The site on this target, an HPt domain-containing protein from Verrucomicrobiales, posed a problem of mixed chemistry. Its largely helical surface set methionine, leucine and isoleucine beside small polar residues and charges of both signs. A binder had to cover the nonpolar groups without stripping water from polar ones that it could not pair.

The target sequence was: MSLLDHAQLDAMAAGQPGLLLPIVHDFASQGRNQLATLEATFADNQIEESRGILHQLKGSAGTMGMAQFADMCRECEEQLAINLHPHRLPELAPLLQESIDHAIAYLEGSE

The starting design, an 88-residue minibinder, was: MRRRGRRRRRRRRRRRRRRRRRNQREKRYYQKQLAPSLKEVKDLKEKLKESEDSEDREELEEQKREVVETVRDLWYALLELGQMDDDQ

Modelled complex:
């Protein structure tokens, strides 16, 4: 699984990558807030709420071409669904940041 | 009781399939709107490069702002649909 799905990013940008940059920054802010909420709901054993957040992150990150992060969200969501501990949950925040940084660099390079 | 549980699972599956199909249709619709709107932004940027009259430039900038707002709305709609995707 690659970090970025460049074909998806190119399709979203449709020749105007600079215009997509503010949307990536908004996604970054919202994604960090969602991960903070996920950490709290998981620590409080709110499993259904935690699954919902992971499901939302998987979908929106996939739309943004953040393929590796979206797949890790899918993996964690599936583990919660079968009552397994998602040991990679702490890896989500740094992977999101890496995905955002690389997506921004890619879009800036495509301008 | 067993029959009742089976019917509830079938009804849930049908509702999920209908919602997924609707979301996919909406996603394709918004994606189809992106290309012409982004082409319009490109065309307006090219006109601005060639324009020297201050009134013409202001009109073109206003037109560009309106189209960019449409593009932003389309991108946010696509992100929202991604969050609502019921692909489980």
């Amino acid at each position: 699984m690659s970090l970025l799905d460049h074909a998806q990013l190119d399709a979203m940008a449709a020749g105007q990558p600079g215009l997509l940059l503010p949307i990536v920054h908004d996604f970054a802010s919202q994604g960090r807030n969602q991960l903070a909420t996920l950490e709290a709901t998981f620590a409080d054993n709110q499993i259904e709420e935690s699954r919902g957040i992971l499901h939302q992150l998987k979908g929106s990150a996939g739309t943004m071409g953040m393929a590796q992060f979206a797949d890790m969200c899918r993996e964690c969501e599936e583990q919660l669904a079968i009552n397994l501990h998602p040991h990679r949950l702490p890896e989500l925040a740094p992977l999101l940041q890496e995905s955002i940084d690389h997506a921004i660099a890619y879009l800036e390079g495509s301008e | 009781m067993r029959r009742r549980g089976r019917r509830r699972r079938r009804r849930r599956r049908r509702r999920r399939r209908r919602r997924r199909r609707r979301n996919q249709r909406e996603k394709r619709y918004y994606q189809k709107q992106l290309a012409p709107s982004l082409k319009e932004v490109k065309d307006l940027k090219e006109k601005l490069k060639e324009s020297e009259d201050s009134e013409d430039r202001e009109e073109l900038e206003e037109q560009k702002r309106e189209v960019v707002e449409t593009v932003r709305d389309l991108w946010y709609a696509l992100l929202e649909l991604g969050q609502m995707d019921d692909d489980q």

All structures and binding outcomes described here came from computation, and none was measured. Two binder helices and the loop following them faced the target. Each trial mutated the best design so far, called the parent.

## Trial 1: W75→I

Binder W75, in the second helix, lay against target M12, L19, L20 and I23 and hydrogen-bonded to the M12 backbone. With W75→I, the binder was expected to bind far less tightly, and the parent was kept. The variant could not be placed reliably on the target, so its contacts were unknown. Isoleucine presumably could replace neither the broad indole ring nor its hydrogen bond donor.

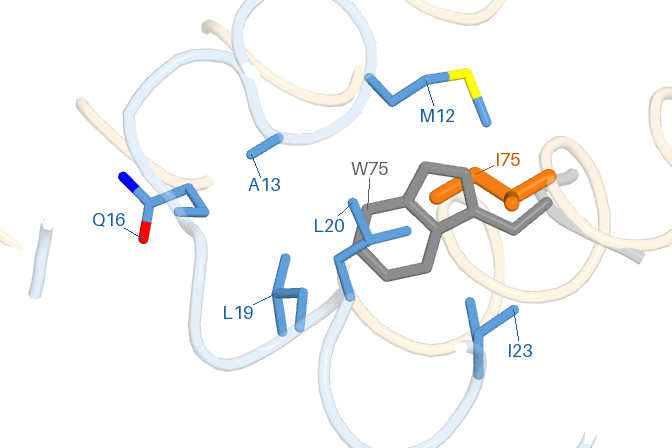
W75→I is shown near target M12, L19, L20 and I23, with the old side chain gray, the new one orange and target residues blue. Each close-up shows one of several predicted models, with close polar atoms joined by dashes; the text follows the consensus of the predictions, so the two can differ.

## Trial 2: Q83→E

Binder Q83, late in the second helix, rested on target Q56 and S60. Taken alone, Q83→E was predicted to tighten binding, and the variant became the parent. Glutamate touched the same residues. The mutation added a charge with little change of shape, but the contacts did not explain the gain.

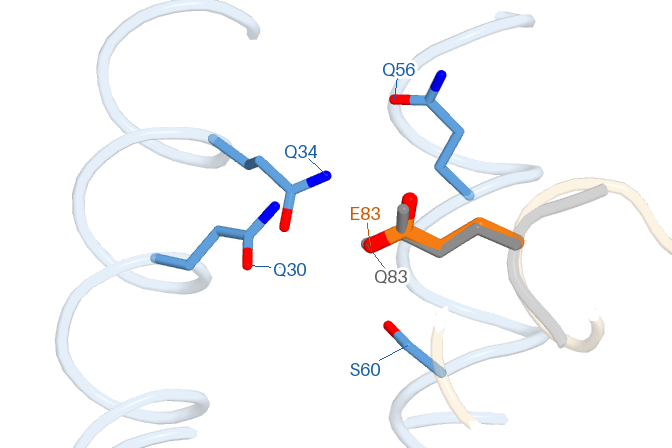
Q83→E is shown with target Q30, Q34, Q56 and S60.

## Trial 3: Y76→R

Binder Y76, in the second helix, touched target I23 and hydrogen-bonded to D26. The computed change in binding for Y76→R was an increase, and the mutation was carried forward. Arginine stayed against I23, while binder R72 gained a hydrogen bond to the target's L19 backbone and contact with P22 and I23. A positive charge near the acidic D26 may have helped, as may the improved seating of R72.

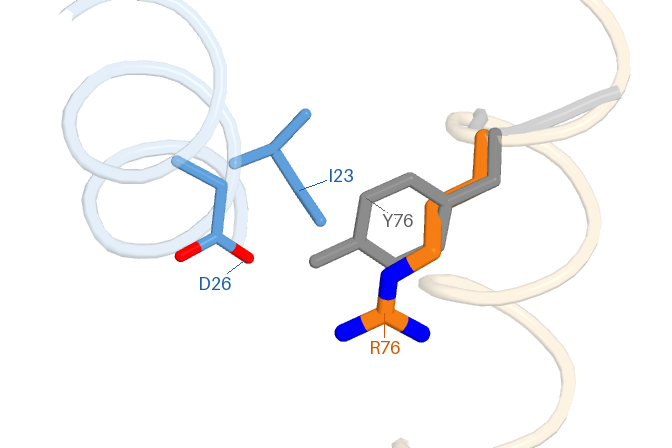
Y76→R is shown beside target I23 and D26.

## Trial 4: D87→N

Binder D87, in the terminal loop, had formed a salt bridge with target K58 in the starting design but had no persistent partner in this parent. The D87→N variant was predicted to bind about as well, and was not kept. Asparagine found no partner either, suggesting that the charge had contributed little.

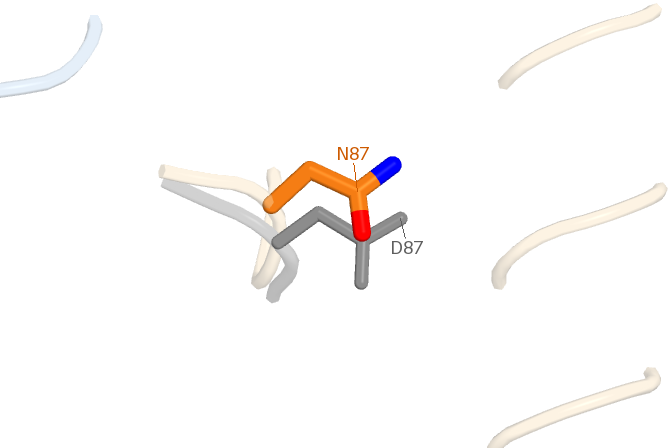
D87→N is shown with no target residue near enough to draw.

## Trial 5: K47→Q

Binder K47, in the first helix, made no lasting contact with the target. After K47→Q, the modelled interface was about as favorable as that of the parent, which remained in place. Glutamine also stayed clear of the target, the likely reason that removing this charge mattered so little.

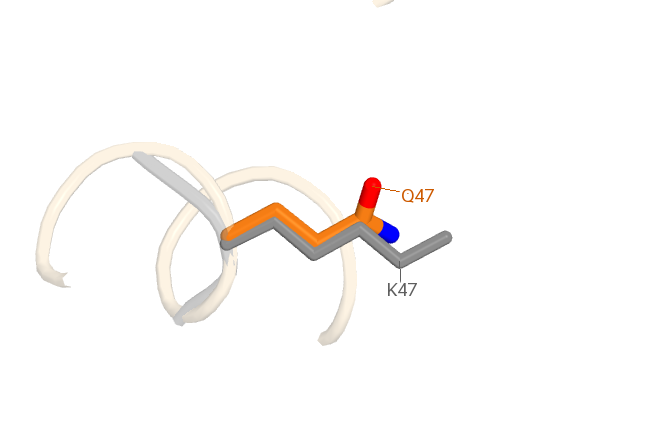
K47→Q is shown without target residues, none being close by.

## Trial 6: R72→Q and L79→I

Both mutations lay in the binder's second helix. R72 hydrogen-bonded to the backbone of target L19 and touched P22 and I23, while L79 met target M12, S60, T63 and M64. For predicted binding, R72→Q with L79→I was beneficial, and both joined E83 and R76 in the new parent.

Q72 retained the hydrogen bond and the I23 contact but left P22, and I79 retained M12, S60 and M64 but left T63. A shorter, neutral donor or a β-branched side chain may have fitted more easily, although neither mutation could be credited separately.

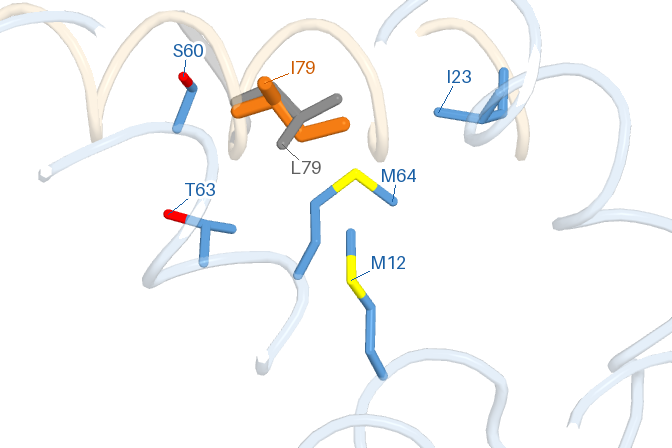
L79→I is shown among target M12, I23, S60, T63 and M64.

## Trial 7: W75→I

In this parent, binder W75 covered target M12, A13, L19, L20 and I23 and still hydrogen-bonded to the M12 backbone. With W75→I, the binder was expected to bind far less tightly, and the mutation was discarded.

Isoleucine reached M12, L20 and I23 but lost A13, L19 and the hydrogen bond. Binder L38 gained contacts with target A14 and Q16, binder V41 moved from L19 to Q16, and binder I79 left M12. The smaller side chain apparently left the patch underfilled and disturbed the seating of both helices.

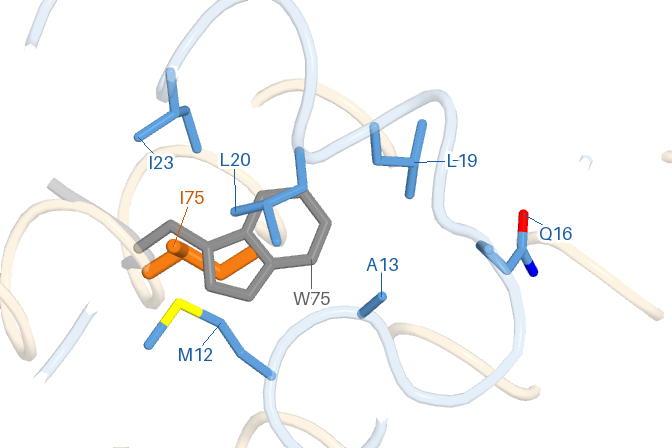
W75→I is shown with target M12, A13, Q16, L19, L20 and I23.

## Trial 8: D87→N

Binder D87 now grazed target K58 from the loop. On its own, D87→N was predicted to leave binding about as tight as that of the parent, which was retained. Asparagine brushed target H55 and K58. Such marginal contacts probably offered little, since water screens exposed charges and competes for hydrogen bonds.

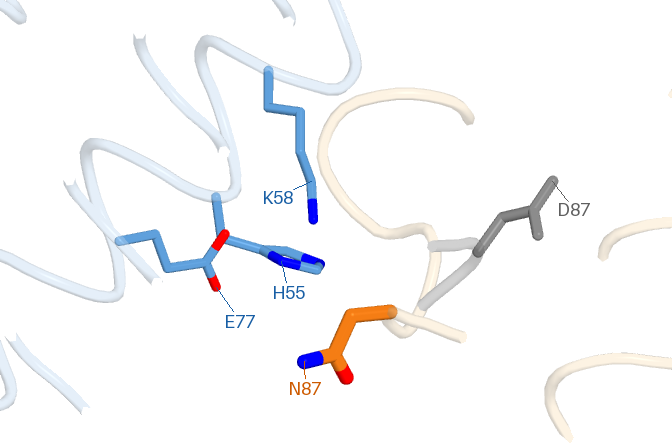
D87→N is shown near target H55, K58 and E77.

## Trial 9: E83→R

Binder E83 lay against target Q56 and S60. The computed change in binding for E83→R was negligible, and glutamate stayed. Arginine met the same residues. Because reversing the charge was tolerated, the earlier gain from glutamate probably did not depend on a negative charge in particular. A long side chain with either charge seemed to suit this polar, uncharged surface.

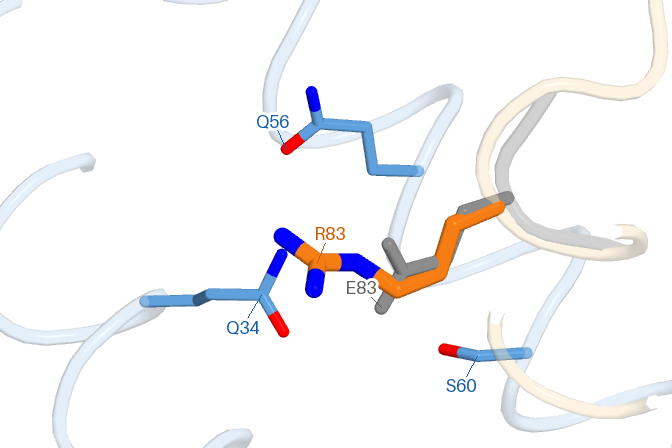
E83→R is shown with target Q34, Q56 and S60.

## Trial 10: L34→M

Binder L34, in the first helix, only just reached target M12. The L34→M variant was modelled as binding about equally well, and the parent was unchanged. Methionine, although longer and more flexible, held no consistent contact. The position was probably too peripheral for this exchange to matter.

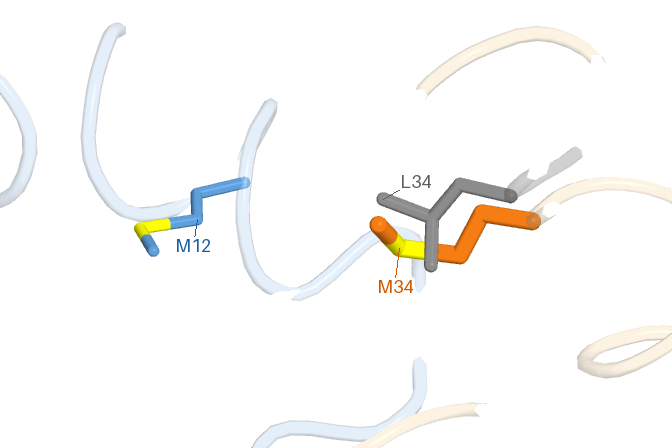
L34→M is shown beside target M12.

## Trial 11: L78→I and D86→P

Binder L78, in the second helix, skimmed target T63, and binder D86, in the loop, skimmed H55. With L78→I and D86→P together, the predicted interface was roughly equal to the parent's, and neither was adopted.

Both new residues kept those faint contacts. Binder Q88 also settled against target K58 and G59, forming a hydrogen bond from its backbone to K58. Proline may have restricted the loop, but the added contacts brought no evident net benefit.

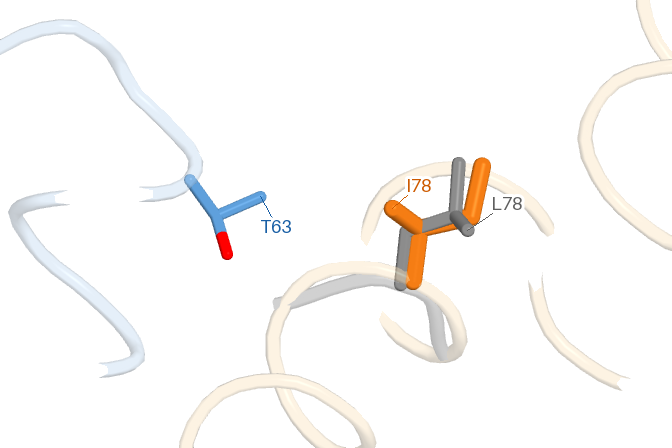
L78→I is shown next to target T63.

## Trial 12: D87→R

Binder D87 made only glancing contact with target K58. For predicted binding, D87→R was neutral, and aspartate was retained. Arginine placed its positive charge close to that of K58, ordinarily a repulsive arrangement. Solvent exposure and loop mobility probably softened any penalty, consistent with the tolerance of asparagine here.

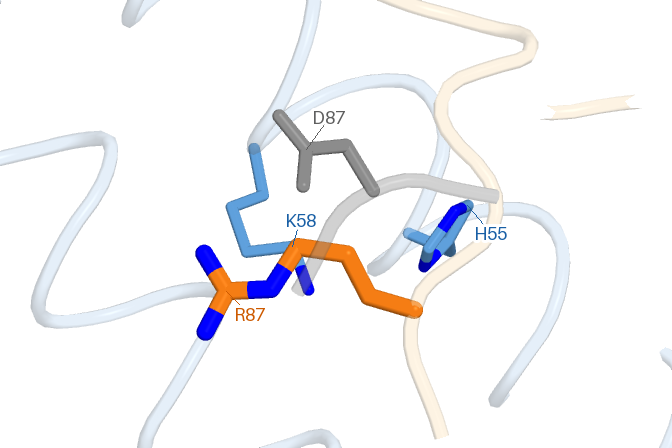
D87→R is shown near target H55 and K58, with the old binder superimposed on the new pose.

## Trial 13: W75→E

Binder W75 spanned target M12, A13, L19, L20 and I23 and donated a hydrogen bond to the M12 backbone. With W75→E, the binder was expected to bind less tightly, so tryptophan stayed.

Glutamate touched only M12 and L20, and a salt bridge that binder R76 made with target D26 in this parent disappeared. Binder L38, V71 and L78 gained contacts with target A14, L19 and M12, respectively. Like isoleucine, glutamate probably suffered from lacking the ring and its donor. The contacts did not explain why its penalty was milder.

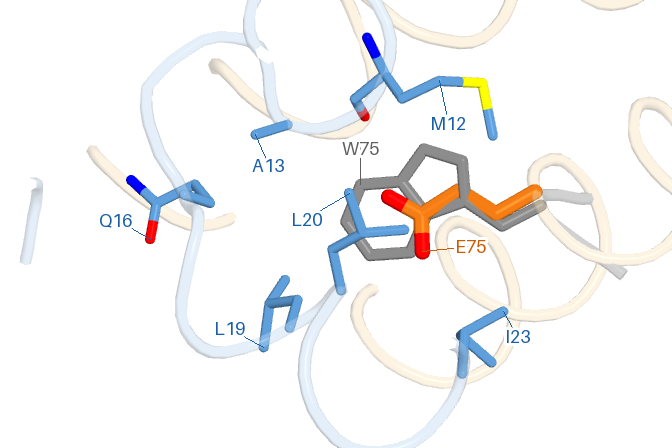
W75→E is shown among target M12, A13, Q16, L19, L20 and I23.

## Trial 14: I79→F and E83→F

Binder I79 touched target M12, S60 and M64, and binder E83, a helical turn away, touched Q56 and S60. Taken together, I79→F and E83→F were predicted to weaken binding greatly, and the parent was kept.

F79 contacted only M64, F83 added target G59 to Q56 and S60, and binder V41 lost target L19. A rigid ring may have been too bulky at position 79, or a nonpolar one unsuitable at 83. The paired trial could not apportion the loss.

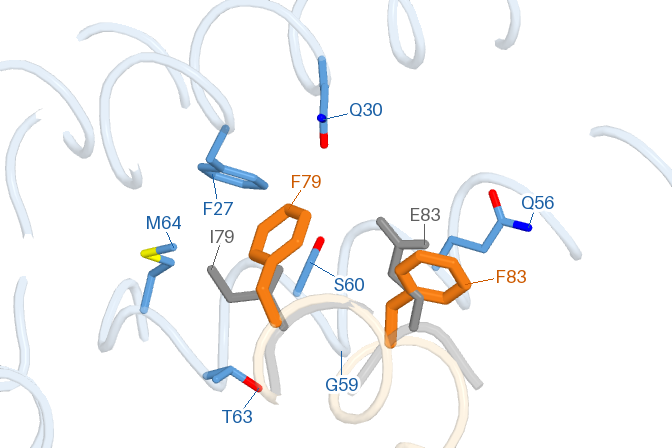
I79→F and E83→F are shown with target residues including Q56, G59, S60 and M64.

## Trial 15: E83→V

Binder E83 rested on the polar target residues Q56 and S60. The computed change in binding for E83→V was a decrease, and the mutation was dropped. Valine kept both contacts, and its backbone gained a hydrogen bond to target H55, so the contacts alone did not explain the loss. A short, nonpolar side chain with modest helix propensity may have suited this position less than glutamate or arginine.

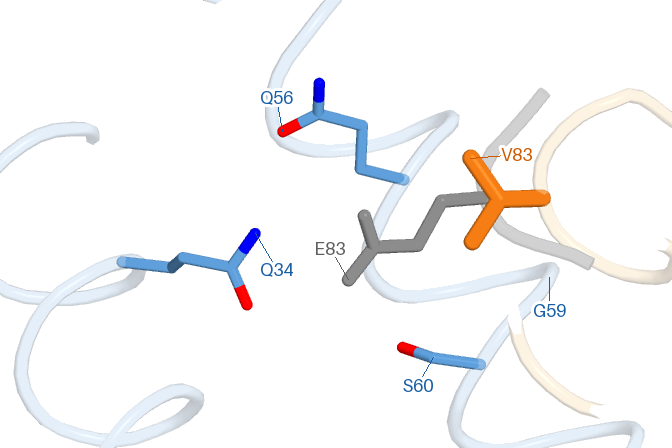
E83→V is shown with target Q34, Q56, G59 and S60.

## Trial 16: V41→Q and Q72→Y

Binder V41, in the first helix, leaned on target L19, while binder Q72 hydrogen-bonded to the L19 backbone and touched I23. The variant carrying V41→Q and Q72→Y was predicted to bind worse, and was set aside.

Q41 still touched L19 and Y72 still touched I23, but the backbone hydrogen bond was gone. Binder K45 lost its hydrogen bond to target Q16, and binder V68 and W75 left target L19 and A13, respectively, although binder L38 gained A14. Either a polar amide against leucine or the bulky tyrosine could have been responsible.

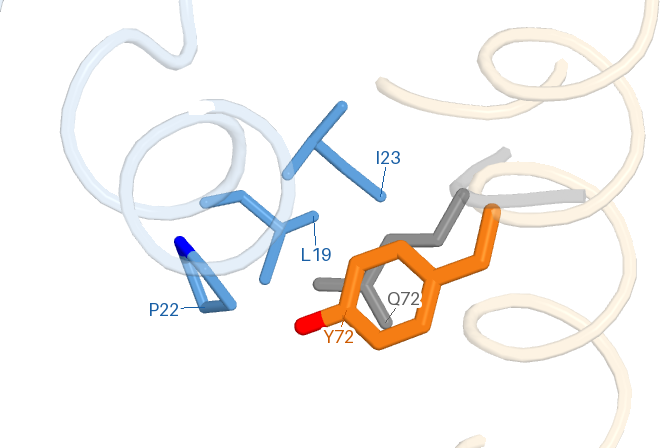
Q72→Y is shown near target L19, P22 and I23.

## Trial 17: I79→K

Binder I79 sat against target M12, S60 and M64. After I79→K, the modelled interface was far less favorable than that of the parent, which was retained. Lysine kept S60 and M64, lost M12, reached target F27 and hydrogen-bonded to Q30. That bond probably could not repay the cost of removing water from a charge in largely nonpolar surroundings.

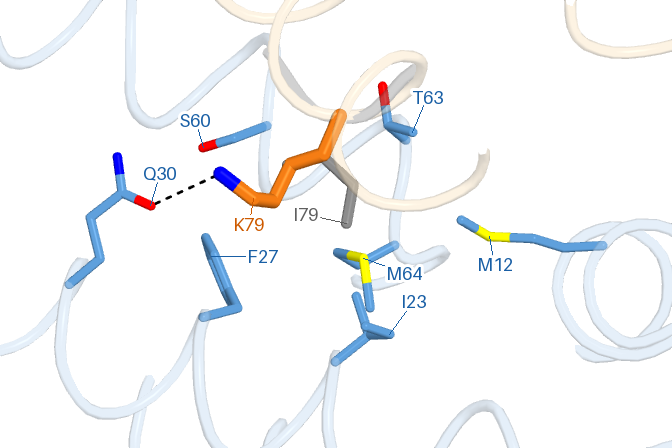
I79→K is shown among target residues including M12, F27, Q30, S60 and M64.

## The final design

The best design came from trial 6 and carried R72→Q, Y76→R, L79→I and Q83→E. It was predicted to bind far better than the starting design, and its interface was modelled with confidence.

Its sequence was: MRRRGRRRRRRRRRRRRRRRRRNQREKRYYQKQLAPSLKEVKDLKEKLKESEDSEDREELEEQKREVVETVQDLWRALIELGEMDDDQ

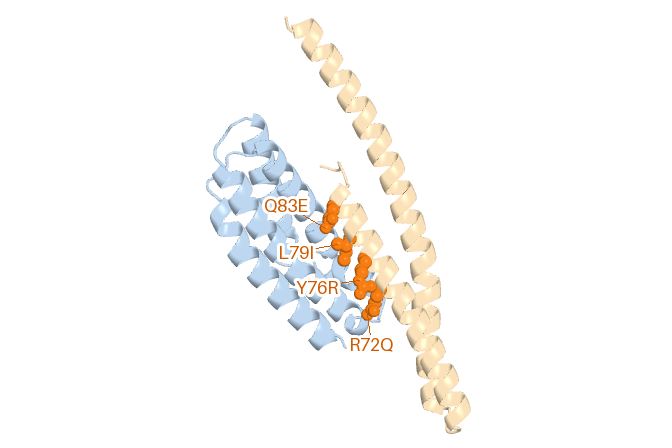
The final complex is shown with the target pale blue, the binder pale orange and side chains that differ from the start as orange spheres.

The predictions favored an interface carried by the binder's second helix. Position 75 called for tryptophan, which covered target M12, A13, L19, L20 and I23 while bonding to the M12 backbone. Position 79 appeared to need a compact aliphatic residue against target M12 and M64. Arginine was favored over tyrosine at 76, where it finally paired with target D26, and a long, charged residue was favored at 83, beside target Q56 and S60. Glutamine at 72 supplied a hydrogen bond to the target's L19 backbone, although its benefit was seen only together with I79. Binder L38, V41, K45 and V68 added contacts around target Q16 and L19, and the backbone of binder D85 bonded to target H55.

The mutations tried at binder positions 34, 47, 78, 86 and 87 made little predicted difference. The predictions argued against isoleucine or glutamate at 75, lysine at 79, valine at 83, phenylalanines at both 79 and 83, and glutamine at 41 combined with tyrosine at 72.